# Reading a Helical Interface: A Small Binder on a CBS Domain Protein

The target is a CBS domain-containing protein from an unclassified Acidobacteriota, and the sequence shown may be one domain of it. CBS domains usually occur in pairs, and many bind adenine nucleotides. The binder is a minibinder of 63 residues.

Every structure and outcome below was computed by a model; none has been tested at the bench.

Target sequence: MTINDIMTTDVKTCSPSTDVSAAAALMLDGDCGFLPVVDDGKLIGVVTDRDMYIALATRDVKPSDLRVGDVASTKVWTCSPDDDVYAALATMKEKRVRRLPVVGFGGTVVGIVSMNDLLLRAGARKPIRTDEVVGTFQGICAHHQPVPHIHTA

Starting design: SEEARFARLLARGNMLAVILLYLVARVKDGALVVTDPALRRRIEEALRRGREMAERPERYPPY

Backbone model:
Amino acid sequence: MTINDIMTTDVKTCSPSTDVSAAAALMLDGDCGFLPVVDDGKLIGVVTDRDMYIALATRDVKPSDLRVGDVASTKVWTCSPDDDVYAALATMKEKRVRRLPVVGFGGTVVGIVSMNDLLLRAGARKPIRTDEVVGTFQGICAHHQPVPHIHTA
Amino acid sequence: SEEARFARLLARGNMLAVILLYLVARVKDGALVVTDPALRRRIEEALRRGREMAERPERYPPY
Repeated sequence: MTINDIMTTDVKTCSPSTDVSAAAALMLDGDCGFLPVVDDGKLIGVVTDRDMYIALATRDVKPSDLRVGDVASTKVWTCSPDDDVYAALATMKEKRVRRLPVVGFGGTVVGIVSMNDLLLRAGARKPIRTDEVVGTFQGICAHHQPVPHIHTA
Repeated sequence: SEEARFARLLARGNMLAVILLYLVARVKDGALVVTDPALRRRIEEALRRGREMAERPERYPPY
């Protein structure tokens, strides 16, 4: 089973020059707090609702004067439509991410795959093994290690 | 009104994070003035949580 078989293709994207207010509208319109950032037809980053909340809370700048390029992550992990689904699960587990942009020839965004998409296809009569999906979720959620001093906050 | 529309959307409970994000953006742009005390409290809490996420990223696991 490949990523092409399961990916979401109705993808909202933005550019580095998109202002934060417009990006929030795109997230609302797409019902998703995750936007691939595209420049010159190629994926260059991602921006999330969390990135935007942090920016809105900490920067003394109007959202319409703040650009996606000022807040987006440029360290982005991706997959290909031809990738095996377990290879994508391994990337999500290793990088501790719940979504991957799917990138085609030339760096073009062709879809998004999420842990939710994989979970819906896991089970005894389904193409994805449940233990692989659960193990990936456990790896993502177990990234935080308690330290003795964090209980004071 | 636009304020009333946001109040109804937030009361439904789905898409809450992105609805609230868009509301906060509209208010910080000066495009919407919020008079409802309950809605103001939600905006203030969202901004407080944003500051917490910036200050203490270890307490907020990745998305």

The starting design laid its second helix along the target, with its third helix and C-terminal tail alongside. On helix 2, the binder's V18, L21 and Y22 met a mostly nonpolar patch that included the target's A24, M27, L28, M52 and Y53. Further along, the binder's A25 and K28 lay against the target's P63, while D29 hydrogen-bonded to S21 and S64. On helix 3, L47 and R51 touched the target's A57, and M53 rested on R50 and I54. In the tail, Y60 and P61 made backbone hydrogen bonds to R50, and Y63 touched V97. M15, just before helix 2, sat on the target's D31.

## 1. K28L

K28 sits on helix 2 of the binder. Its side chain lay on the target's L56 and P63 and hydrogen-bonded to the backbone of L56. The mutation put leucine there.

Predicted affinity increased, and K28L was carried forward. L28 kept both nonpolar contacts but gave up the hydrogen bond. Leucine probably suits this greasy spot better than a charged lysine does.

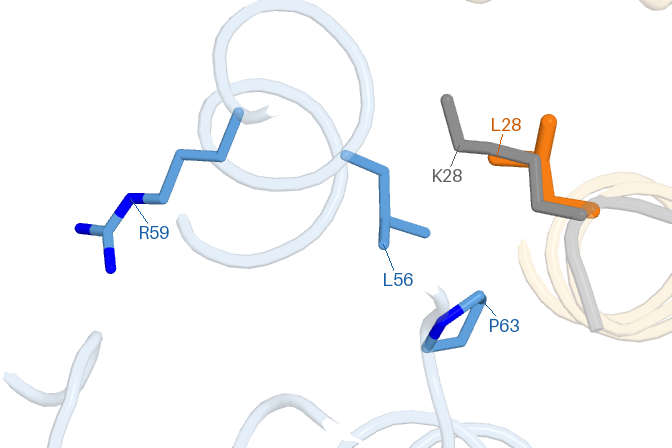
Close-up of K28L, with the old side chain gray, the new one orange and the target's L56, R59 and P63 blue. The close-ups each come from a single predicted structure, whose polar contacts are dashed; the text goes by what most predictions agree on, which may be fewer bonds.

## 2. L20I and Y63Q

In the best design so far, L20 on helix 2 only grazed the target's Y53. Y63, the last residue of the tail, lay against F34, V46, W77 and V97, with hydrogen bonds to the backbones of W77 and R98. Two mutations were made together, L20I and Y63Q.

The modelled interaction got stronger, and both mutations were kept. I20 now rested on Y53, whereas Q63 gave up the tyrosine's contacts for one with R50. The firmer contact at position 20 may have helped, but the pair does not show which mutation mattered.

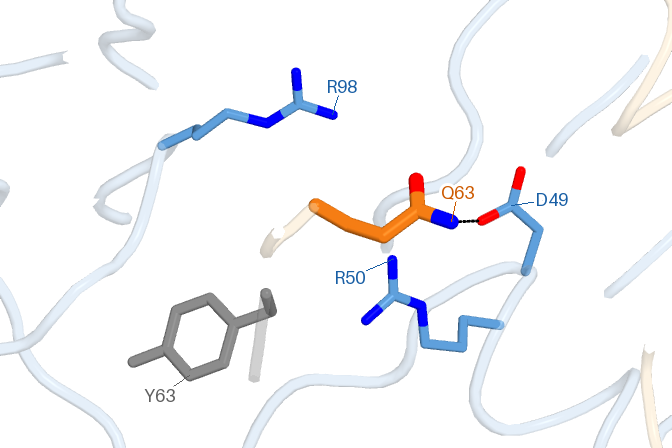
Close-up of Y63Q, with the old binder laid onto the new pose and the target's D49, R50 and R98 drawn.

## 3. G50D and R51Q

Both positions are on helix 3. G50 came close to the target's Y53, I54 and A57 without settling on any of them, and R51 lay against A57. The mutations were G50D and R51Q.

This design was expected to be a much weaker binder, so the best design so far stayed in place. D50 touched Y53, but Q51 held nothing steadily. The whole binder shifted, and I20, A46 and L47 each lost a contact with the target. A bulkier, charged residue in place of glycine may have disturbed the close approach of this helix, though R51Q could have contributed.

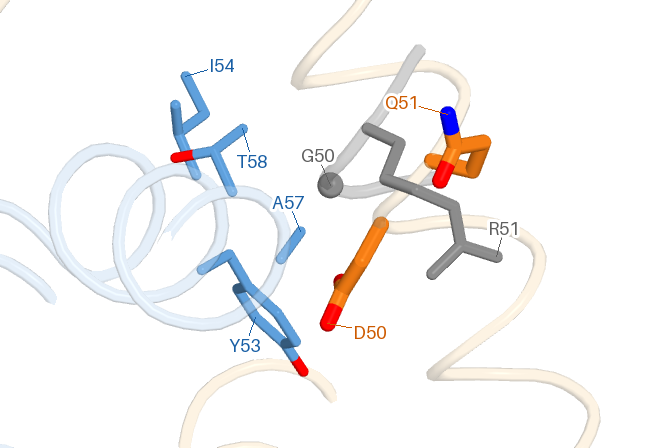
Close-up of G50D and R51Q, with the target's Y53, I54, A57 and T58 drawn.

## 4. A17P and Q63Y

A17, near the start of helix 2, made a backbone hydrogen bond to the target's Y53. Q63 lay on R50. Here A17P was combined with Q63Y, which restored the original tail residue.

Predicted affinity was essentially unchanged, and neither mutation was adopted. P17 kept the backbone hydrogen bond. Y63 recovered its contacts with F34, V46, W77 and V97 and its hydrogen bonds, yet no net gain followed. Either both changes were neutral or two opposing effects cancelled; the contacts cannot say which.

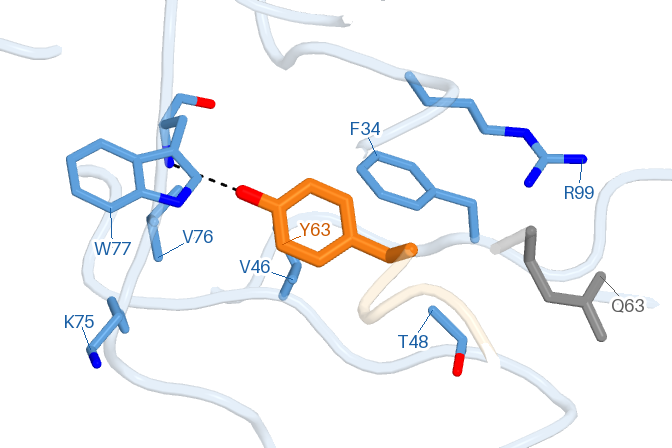
Close-up of Q63Y, with the old binder laid onto the new pose and the target's F34, V46, T48, K75, V76, W77 and R99 drawn.

## 5. A46R and Y60V

A46 on helix 3 lay against the target's Y53. Y60, in the tail, just reached R50. The mutations were A46R and Y60V.

The pair was predicted to be very harmful, and the best design so far was retained. R46 still touched Y53 and V60 still grazed R50, but the neighbouring P61, P62 and Q63 lost their contacts with the target's R50 and R96. A long, charged arginine may be too large for alanine's place, although Y60V was changed at the same time.

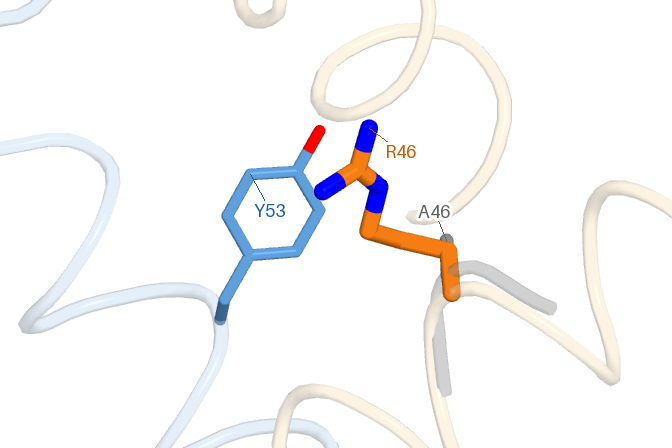
Close-up of A46R, with the target's Y53 drawn.

## 6. L28Y

L28, the leucine gained earlier on helix 2, rested on the target's P63. A single mutation, L28Y, replaced it with a larger aromatic residue bearing a hydroxyl group.

Predicted affinity decreased sharply, and L28 stayed. Y28 still touched P63, so the listed contacts do not account for the drop. Tyrosine's extra size or its polar group may fit poorly here.

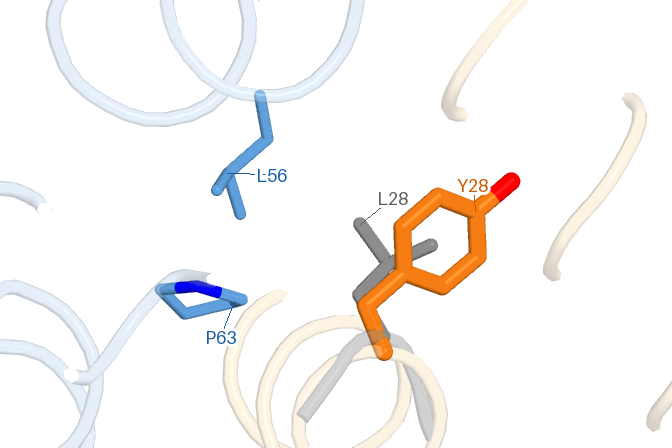
Close-up of L28Y, with the target's L56 and P63 drawn.

## 7. P61I

P61 in the tail made a backbone hydrogen bond to the target's R50. The mutation was P61I, which gave the position a larger, more flexible nonpolar side chain.

It was predicted to be harmless, with no real change, and was not carried forward. I61 kept the backbone hydrogen bond and added contacts with R98, C141 and P146, while E58 and P62 each gained one with H144. More contacts did not mean stronger predicted binding, perhaps because those at this edge of the interface contribute little.

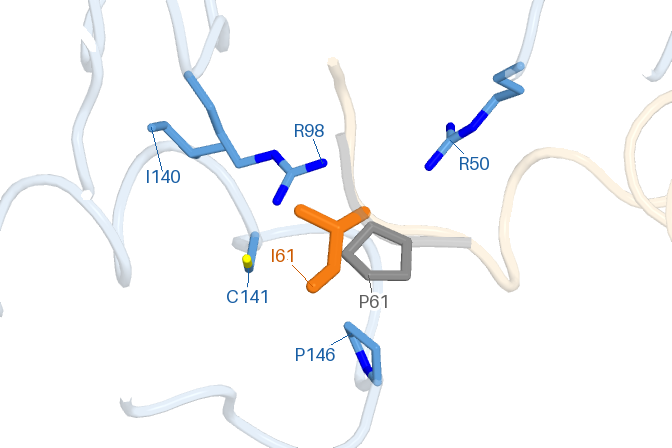
Close-up of P61I, with the target's R50, R98, I140, C141 and P146 drawn.

## 8. A46V

Position 46 on helix 3 was changed again, this time alone. A46 lay against the target's Y53, and A46V added a modest amount of nonpolar bulk.

The modelled interaction got weaker, so alanine remained. V46 touched the same tyrosine. Because valine is uncharged, charge cannot be the whole story at this position; small size probably matters too.

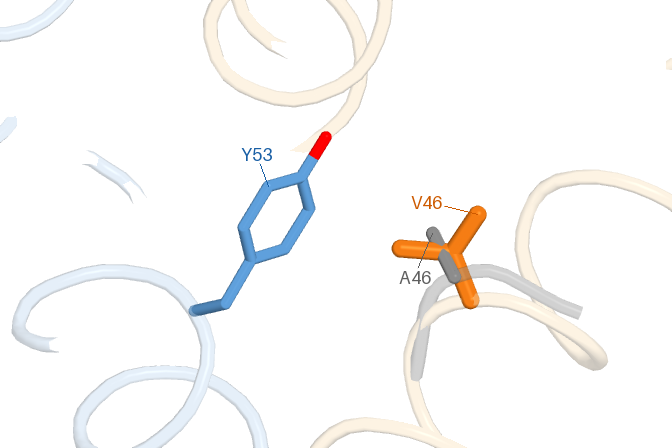
Close-up of A46V, with the target's Y53 drawn.

## 9. L28I and M53Q

L28 rested on the target's P63, and M53 on helix 3 covered R50, Y53 and I54. The mutations were L28I, a change of shape, and M53Q, a change from nonpolar to polar.

This was expected to be a far weaker binder, and neither mutation was kept. I28 still met P63. Q53 gained a hydrogen bond to R50 but lost its contact with Y53. Swapping a greasy side chain for a polar one may have cost more than the new bond returned, but L28I could share the blame.

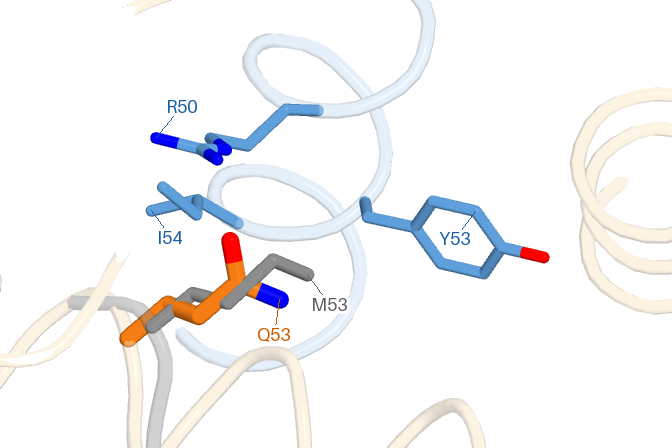
Close-up of M53Q, with the target's R50, Y53 and I54 drawn.

## 10. A25L

The binder's A25, on helix 2, lay against the target's P63. A25L enlarged this small nonpolar side chain.

The mutation was predicted to be strongly harmful, and the best design so far did not change. L25 reached V20 and L56 as well as P63, but the binder's Y22 lost its contact with the target's own A25, and D29 lost its hydrogen bond to S21. The larger side chain probably crowded a tight spot and disturbed its neighbours.

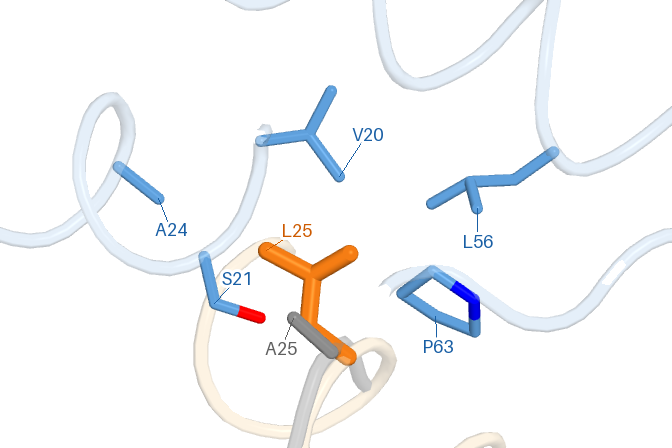
Close-up of A25L, with the target's V20, S21, A24, L56 and P63 drawn.

## 11. V18A and P61A

V18 on helix 2 lay across the target's M27 and L28, and P61 made its backbone hydrogen bond to R50. Both were changed to alanine, as V18A and P61A.

Predicted affinity was lower, and both original residues stayed. A18 kept L28 but lost M27, while A61 preserved the backbone bond. The lost nonpolar contact at position 18 is a plausible cause, though the pair does not prove it.

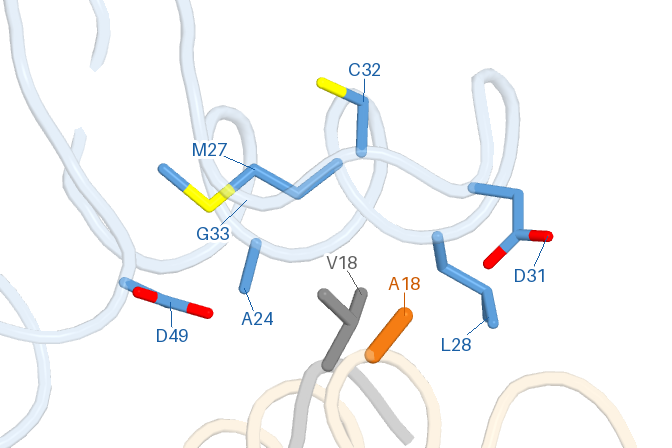
Close-up of V18A, with the target's A24, M27, L28, D31, C32, G33 and D49 drawn.

## 12. L28K

This mutation returned position 28 to its original lysine, within a design that had since changed elsewhere. L28 was resting on the target's P63.

Predicted affinity fell, and leucine was kept. K28 regained its hydrogen bond to the backbone of L56 and touched both L56 and P63. As before, that bond did not appear to repay the cost of placing a charged side chain against a nonpolar surface.

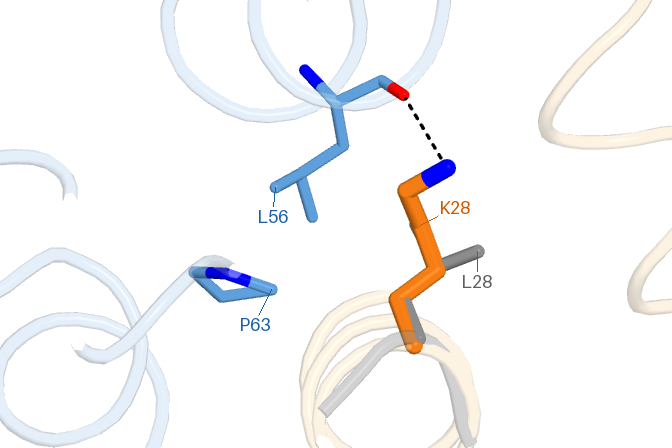
Close-up of L28K, with the target's L56 and P63 drawn.

## 13. L28F and L47R

L28 lay on the target's P63, and L47 on helix 3 lay on A57. The mutations were L28F, aromatic but without tyrosine's hydroxyl, and L47R, which introduced a positive charge.

The design was expected to be a weaker binder and was set aside. F28 touched both L56 and P63, but R47 merely brushed A57. Losing a nonpolar contact at position 47 may explain part of the result; the share due to L28F is unknown.

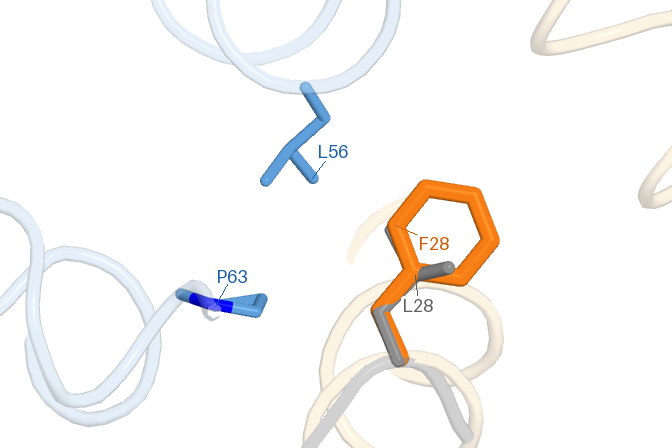
Close-up of L28F, with the target's L56 and P63 drawn.

## 14. M15N and I43V

M15, in the loop before helix 2, lay against the target's D31 and C32. I43, on helix 3, had no steady contact with the target. The mutations were M15N and I43V.

Together they were predicted to be helpful, and both were carried forward. N15 only skimmed D31, C32 and G33, V43 remained clear of the target, and I19 gained a contact with L28. Polar asparagine may sit more comfortably than methionine near an aspartate, but the contacts do not settle the cause.

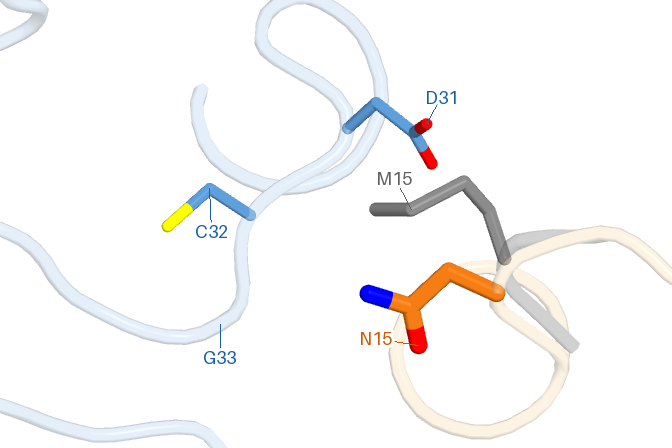
Close-up of M15N, with the target's D31, C32 and G33 drawn.

## 15. V18L and L21K

V18 covered the target's M27 and L28. L21, central on helix 2, touched A24, D49, M52 and Y53 and made a backbone hydrogen bond to Y53. The mutations were V18L and L21K.

The modelled interaction became much weaker, and neither was adopted. L18 reached more residues, and K21 formed a salt bridge with D49. Yet K21 lost A24 and M52, and the backbone hydrogen bonds from positions 17 and 21 to Y53 disappeared. The salt bridge probably could not make up for the lost nonpolar contacts.

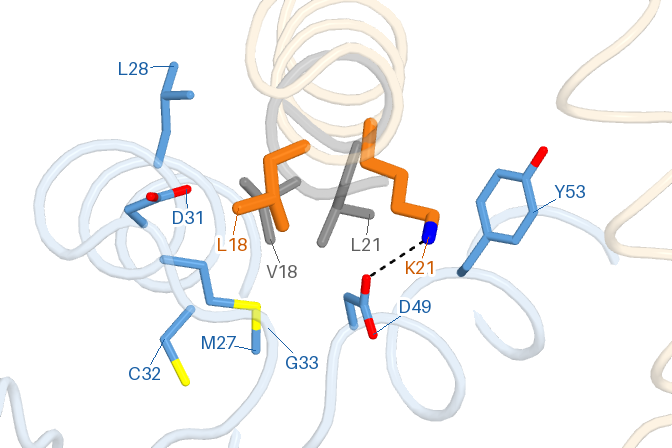
Close-up of V18L and L21K, with the target's M27, L28, D31, C32, G33, D49 and Y53 drawn.

## 16. Y22W and R51V

The binder's Y22 on helix 2 lay against the target's A24, A25 and L28, and R51 on helix 3 touched A57. The mutations were Y22W and R51V.

Predicted affinity decreased, and both were left out. W22 kept A25 and L28 but lost A24, while V51 still met A57. Tryptophan's larger ring system may fit less well against these small alanines, though R51V cannot be excluded.

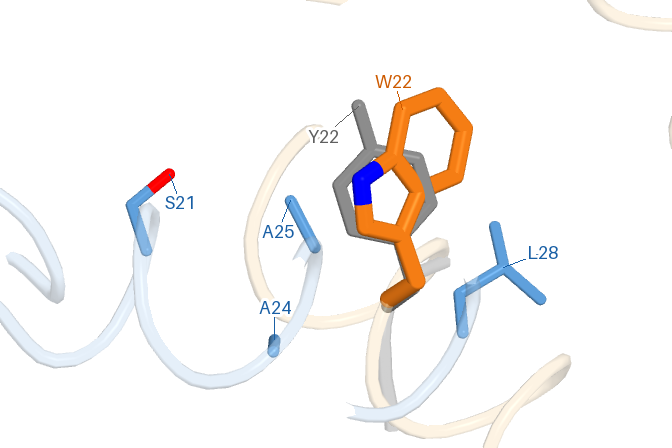
Close-up of Y22W, with the target's S21, A24, A25 and L28 drawn.

## The final design

The best design overall was the one that added M15N and I43V to K28L, L20I and Y63Q. It is predicted to be a far stronger binder than the starting design, and its modelled interface is confident.

Final design: SEEARFARLLARGNNLAVIILYLVARVLDGALVVTDPALRRRVEEALRRGREMAERPERYPPQ

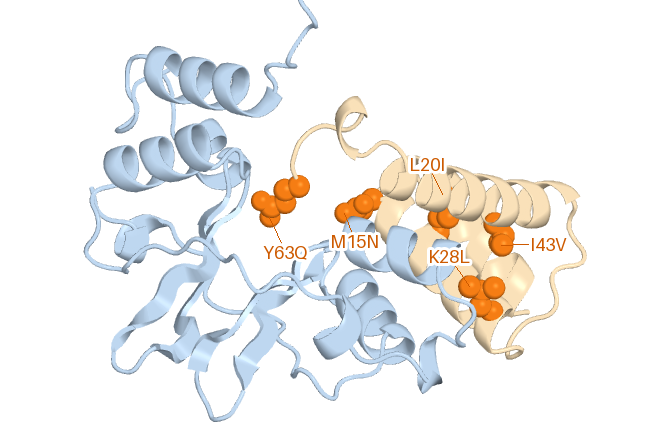
The whole final complex, with the target pale blue, the binder pale orange and the side chains that differ from the start shown as orange spheres.

## What this target wants from a binder

The predictions favor a mostly nonpolar helix 2, fitted closely to the target. Position 28 gives the clearest lesson: leucine suited the surface of L56 and P63 better than lysine in both comparisons, and tyrosine did much worse. Isoleucine and phenylalanine appeared only in losing pairs, so their own effects remain uncertain.

Small residues matter where the chains come close. Alanine is favored at position 25 against P63 and at position 46 against Y53, since leucine at the first and valine at the second each lowered predicted affinity alone. Glycine at position 50 may follow the same rule, but it was changed only alongside R51.

Nonpolar side chains also look right at positions 18, 21, 47 and 53, and tyrosine at 22, though every change there came with another mutation. Lysine at 21 and glutamine at 53 each gained a polar contact in designs that fared far worse, a warning against trading greasy cover for a single new bond.

Isoleucine at 20, asparagine at 15 and valine at 43 came in with winning pairs, so their separate value is unproven. The tail seems more forgiving: isoleucine at 61 changed little, and extra contacts there brought no predicted gain. D29 kept its hydrogen bonds to S21 and S64 in the final design, but it was never varied, so its importance is untested.

Overall, the predictions favor close fit over contact count. They advise against bulk where the helices nearly touch, and against charge on the nonpolar patch.